# Substitutions in a nanobody against a MazF family regulator

The starting design is a nanobody modelled against a MazF family transcriptional regulator from Paenibacillaceae. All structures and binding effects described here are computed, not measured.

Target sequence: MNHNRGDVYLVLYPFDDGEKEKLRPGIILDTKDKRSIVIKVTSNEERGNDSRDLALVYWQAAGLQKPSVARCSMFVPLNHDKIDKYLGTLHPEDLINVLAHFYK

Starting nanobody: QVQLVESGGGLVQAGGSLRLSCAASGSTFGVFAMGWYRQAPGKERELVAAIVFGTYAVYADSVKGRFTISRDNAKNTVYLQMNSLKPEDTAVYYCNFRFIDYRRTPSEEYDYWGKGTPVTVSS

Numbering is sequential along each chain, not by an antibody scheme. The nanobody surrounds the target's helical Y103 with F32, A33, Y37, L47, A50, N96 and R98. In CDR2, F53 and Y56 lie against target L99, while CDR3 reaches the strands carrying target D30, I37 and F75. Each variant is built from and compared with the current lead, initially this design, and only improvements are carried forward.

## R98→G

R98 in CDR3 rests on target Y103 and hydrogen-bonds to its backbone, but sits near the like-charged target R52. With glycine, computed binding goes down sharply, and no reliable pose emerges. Lost contacts and a looser loop probably outweigh any relief from repulsion.

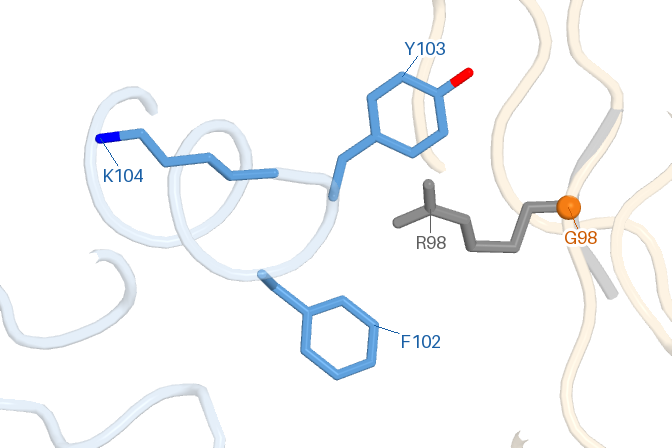
R98→G near target F102, Y103 and K104, with the old side chain gray, the new residue orange and the target blue. Throughout, dashed lines are the polar contacts of just the one model drawn; the text counts only contacts that most of the models share.

## V58→R and Y102→F

V58 in CDR2 touches target I96 and A100; Y102 in CDR3 hydrogen-bonds to target D30 and contacts K32 and I37. The pair is predicted to weaken binding and leaves the pose uncertain. Either charge against a nonpolar patch or the missing hydroxyl could be responsible.

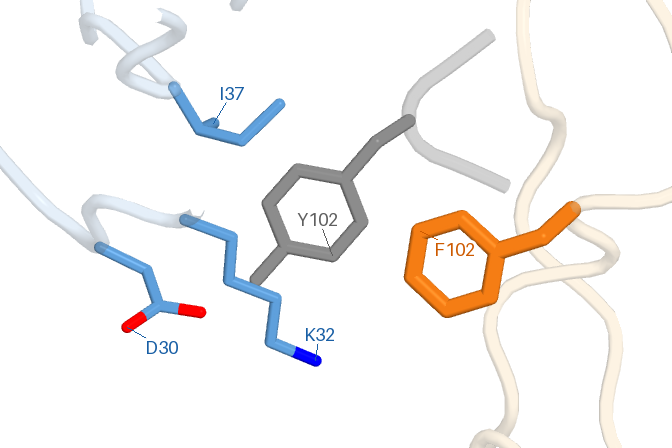
Y102→F beside target D30, K32 and I37.

## A57→T and V58→I

In CDR2, A57 grazes target I96, while V58 meets I96 and A100. Computed binding goes up, and this variant becomes the current lead. T57 makes no lasting contact, but I58 lies against target Y103. Binder F29 gains target K32, and binder Y37 shifts its hydrogen bond from Y103's backbone to its side chain. A better fit around that ring may explain the gain, though neither substitution is isolated.

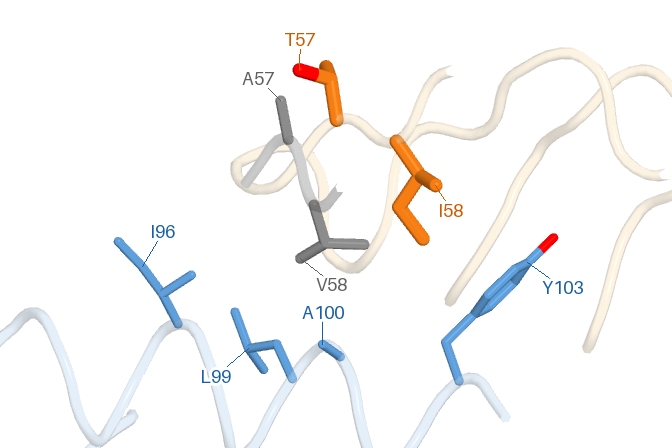
V58→I and A57→T with target I96, L99, A100 and Y103.

## Y56→R and I100→V

Y56 covers target I96, L99 and A100, and I100 in CDR3 contacts target I37 and F102. The combination is computed to be strongly unfavorable, with no dependable pose. Both substitutions plausibly cost hydrophobic contact, one by introducing charge and the other by shortening a side chain.

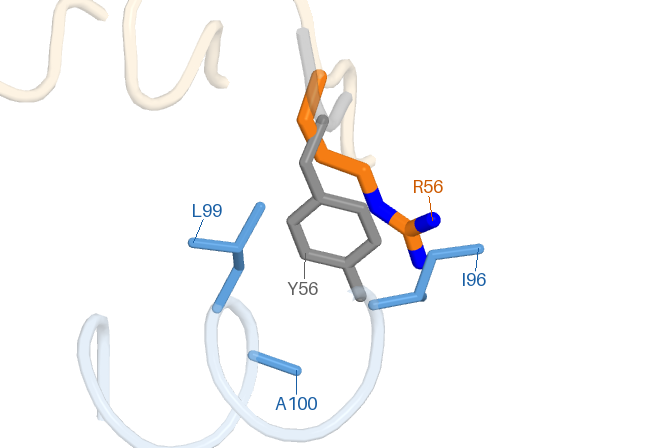
Y56→R beside target I96, L99 and A100.

## F53→W and S107→A

F53 sits among target R5, L29, D30, L99 and F102; S107 in CDR3 touches target F75 and P77. Computed binding goes down steeply, and the nanobody cannot be placed reliably. Tryptophan may overfill the site, although alanine could also contribute.

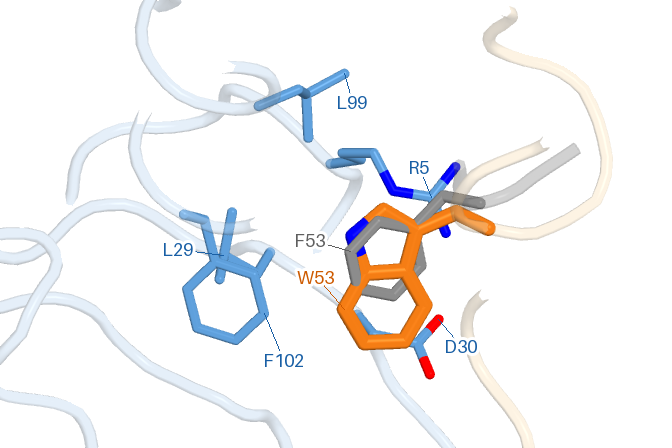
F53→W among target R5, L29, D30, L99 and F102.

## T105→S

T105 in CDR3 only brushes target R35 and P77. Serine is predicted to be harmless but brings no gain, so it is not kept. It settles against P77, suggesting that threonine's methyl group is dispensable.

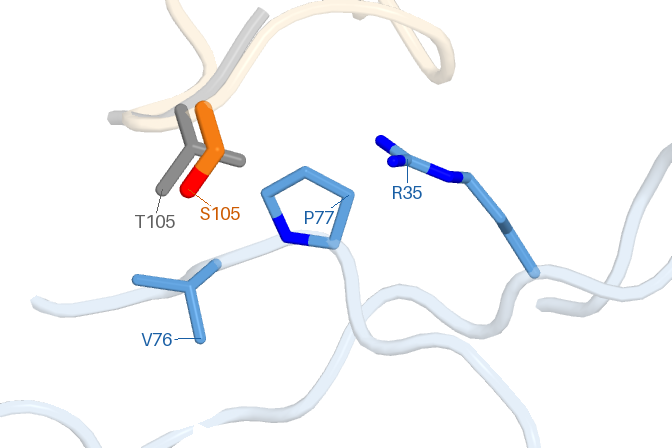
T105→S near target R35, V76 and P77.

## R98→P and Y102→F

Binder R98 hydrogen-bonds to the backbone of target Y103, and binder Y102 to target D30. These substitutions are predicted to be very harmful, leaving no trustworthy pose. Neither new side chain can make those bonds, and proline may also distort CDR3.

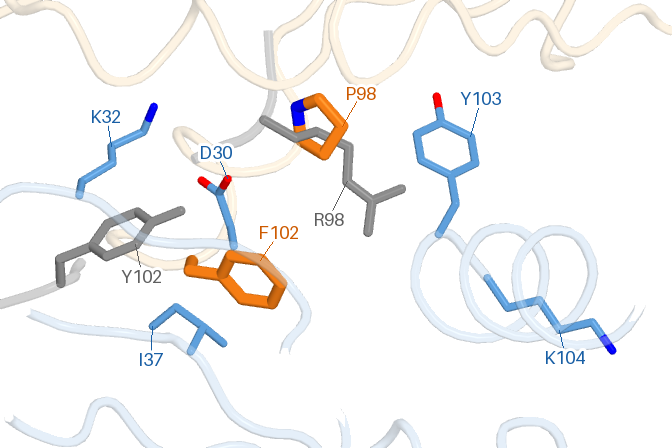
Y102→F and R98→P with target D30, K32, I37, Y103 and K104.

## Y56→S

The ring of binder Y56 spans I96, L99 and A100 on the target helix. Serine is predicted to weaken binding greatly, and the pose becomes uncertain. Since serine keeps a hydroxyl, the ring's reach and nonpolar surface are probably what matter.

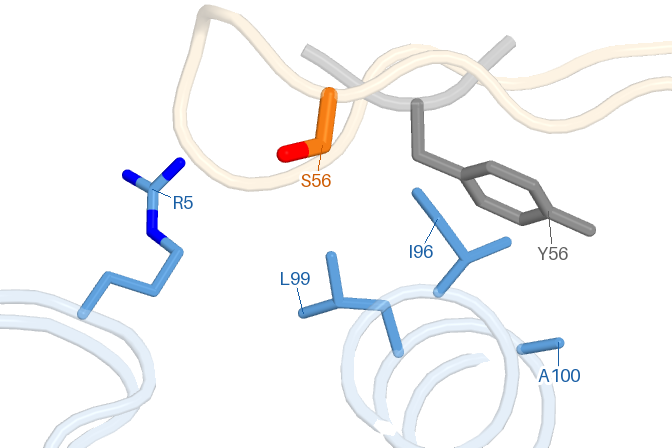
Y56→S beside target R5, I96, L99 and A100.

## R103→W

R103 in CDR3 makes only glancing contact with target R35. Tryptophan is computed to be unfavorable. Its ring does lie against R35, so the contacts do not explain the loss.

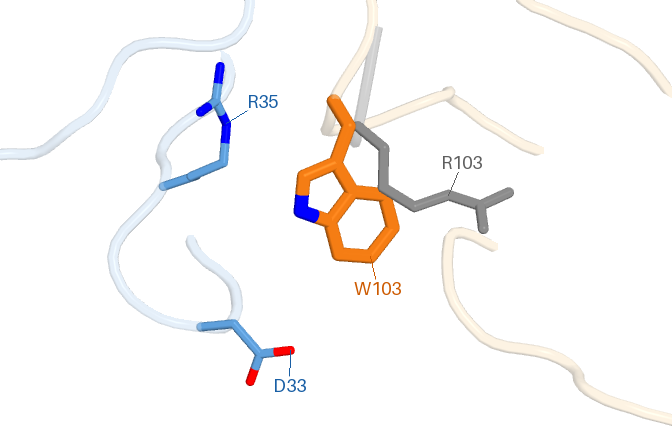
R103→W near target D33 and R35.

## F29→Y and I58→V

F29 in CDR1 contacts target K32 and D33, and binder I58 contacts target Y103. Computed binding is essentially unchanged, and the current lead stays. Y29 hydrogen-bonds to D33 while V58 nearly loses Y103, so a gain and a loss may cancel.

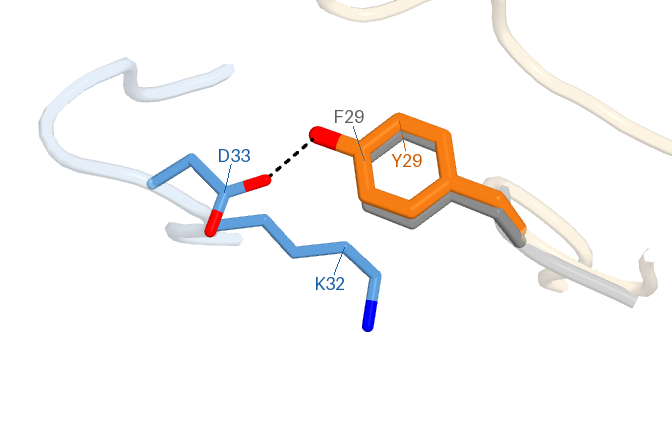
F29→Y beside target K32 and D33.

## M34→E

M34 in CDR1 has no persistent contact with the target. Glutamate is predicted to strengthen binding and joins the current lead. E34 makes no stable contact either, and binder S107 loses target P77, so the contacts leave this improvement unexplained.

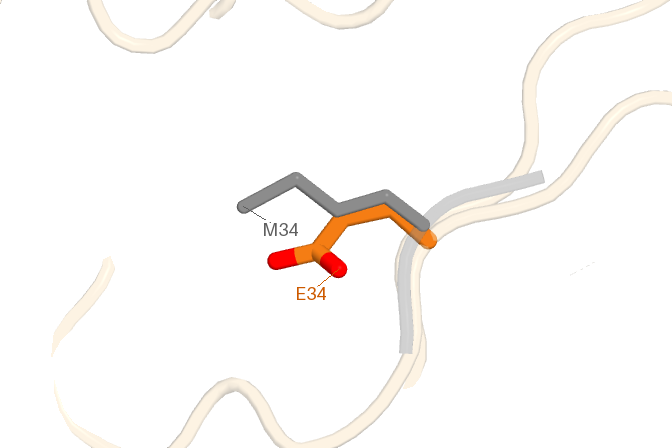
M34→E, with no target residue close enough to draw.

## A50→I and R103→K

A50 in CDR2 sits against target Y103, while binder R103 skims target R35. Computed binding goes down markedly, without a reliable pose. Lysine preserves the charge, making crowding of Y103 by isoleucine the likelier cause.

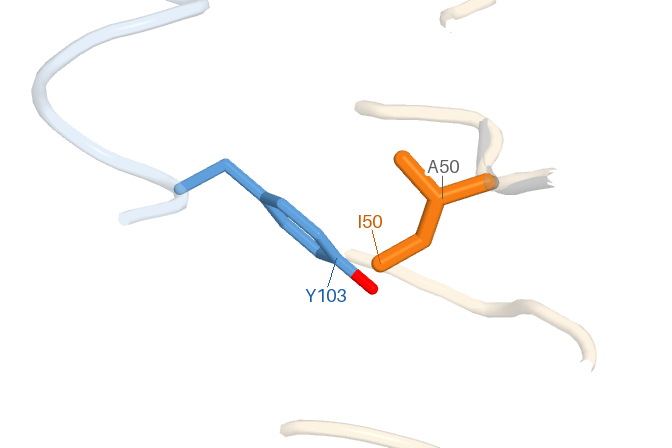
A50→I beside target Y103.

## R103→Q

Binder R103 lies at the interface's edge, just reaching target R35. Glutamine is predicted to be neutral and is not retained. Its contact is equally faint, suggesting that positive charge is unnecessary here.

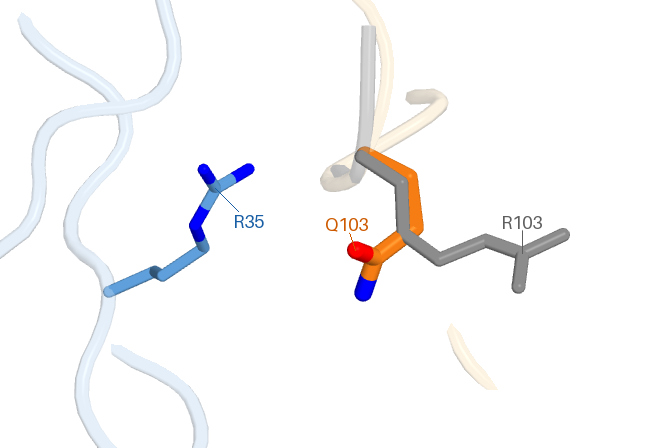
R103→Q near target R35.

## F53→H

Binder F53 bridges the target's strand residues L29 and D30 and helix residues L99 and F102, also touching R5. Histidine is computed to be highly unfavorable, and no convincing pose results. Its smaller, more polar ring probably suits the leucines and phenylalanine poorly.

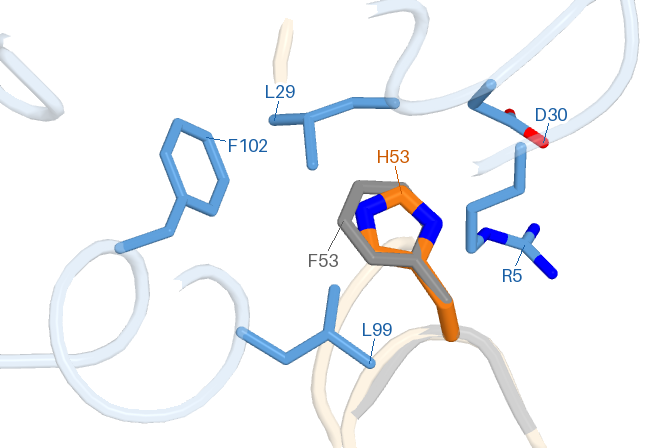
F53→H among target R5, L29, D30, L99 and F102.

## A50→W and P106→Y

Binder A50 abuts target Y103, and P106 in CDR3 grazes target V76. The pair is predicted to weaken binding severely, leaving the placement unresolved. Bulk at position 50 may again crowd Y103, though losing proline could also loosen the loop.

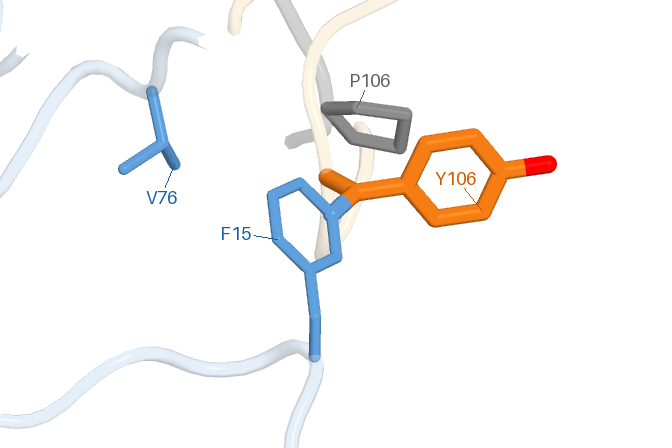
P106→Y near target F15 and V76.

## T55→V and E109→Q

T55 in CDR2 lightly touches target R5 and L99; E109 in CDR3 forms a salt bridge with target R52 and contacts F75. Together the substitutions are predicted to be helpful, and both enter the current lead.

V55 only brushes L99, whereas Q109 rests on target F102 and hydrogen-bonds to its backbone. Binder S107 gains a backbone hydrogen bond with target F75, and binder F32 and T105 pick up target Y103 and V76, respectively. These contacts may more than repay the lost salt bridge, but the credit cannot be divided between the substitutions.

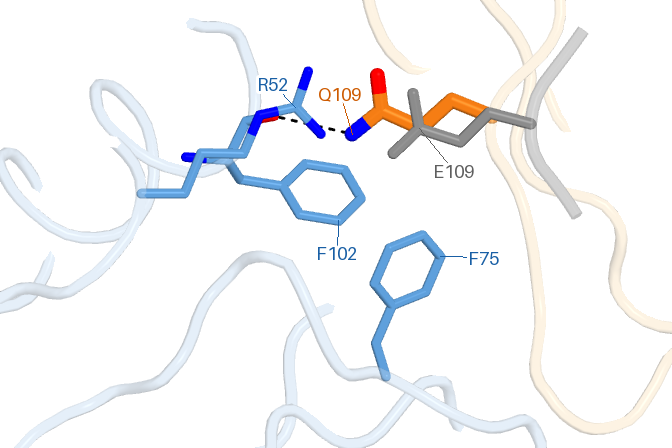
E109→Q with target R52, F75 and F102.

## S107→R and E108→P

In CDR3, S107 pairs backbone to backbone with target F75, which E108 scarcely reaches. Computed binding goes down sharply, and the pose is uncertain. Arginine's bulk or proline's rigidity could disrupt that pairing.

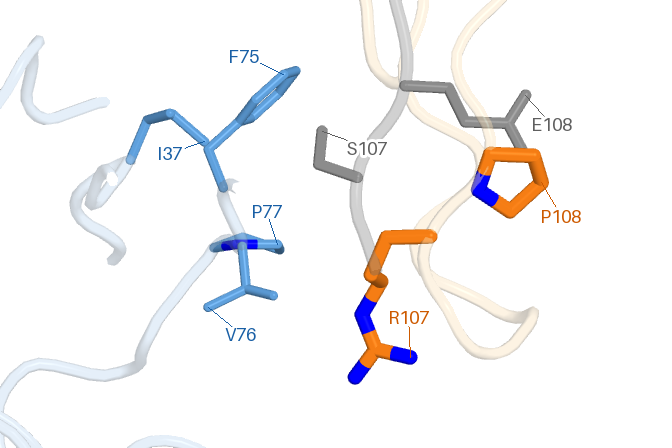
S107→R and E108→P with target I37, F75, V76 and P77.

## F32→W and I58→T

F32 in CDR1 contacts target F102 and Y103, and binder I58 also meets Y103. This variant is computed to be strongly unfavorable. The nanobody adopts a different pose: W32 touches target F75 and F102, while T58 hydrogen-bonds to target R5 and keeps Y103. The larger ring may displace the nanobody, although threonine's polarity could contribute.

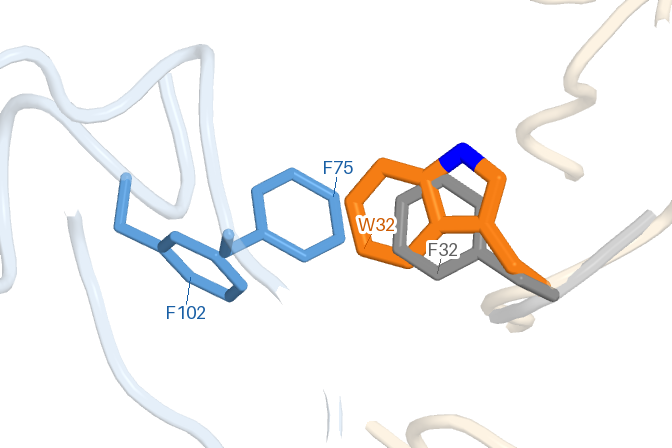
F32→W beside target F75 and F102.

## The final design and what the target wants

The best design carries M34→E, T55→V, A57→T, V58→I and E109→Q. Its predicted binding is far better than the starting design's, and its interface is modelled with confidence.

Final nanobody: QVQLVESGGGLVQAGGSLRLSCAASGSTFGVFAEGWYRQAPGKERELVAAIVFGVYTIYADSVKGRFTISRDNAKNTVYLQMNSLKPEDTAVYYCNFRFIDYRRTPSEQYDYWGKGTPVTVSS

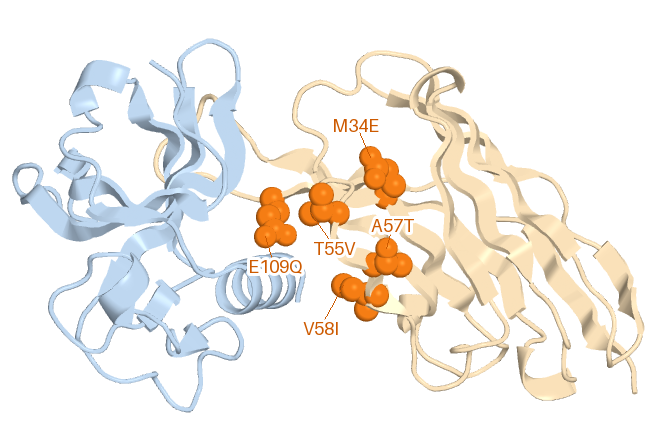
The final complex, with the target pale blue, the binder pale orange and the substituted side chains as orange spheres.

The predictions favor a close enclosure of target Y103, with binder F32 and I58 providing nonpolar surface, Y37 and R98 providing hydrogen bonds, and a small residue at position 50 leaving room. They also favor phenylalanine at binder position 53, between target L29 and L99, and tyrosine at 56, across the helix.

In CDR3, the favored arrangement places I100 against target I37 and F102, the Y102 hydroxyl at target D30, a compact S107 along target F75, and Q109 at the backbone of target F102. Binder positions 103 and 105 tolerate modest polar substitutions, and E34 is favored for no evident interface reason.

The clearest predicted penalties come from removing the binder's R98 side chain or making positions 53 and 56 smaller and more polar; tryptophan at 103 is also disfavored. Paired substitutions suggest, less directly, avoiding extra bulk at binder positions 32, 50, 53 and 107, arginine against the nonpolar helix face, new prolines in CDR3, and loss of the Y102 hydroxyl.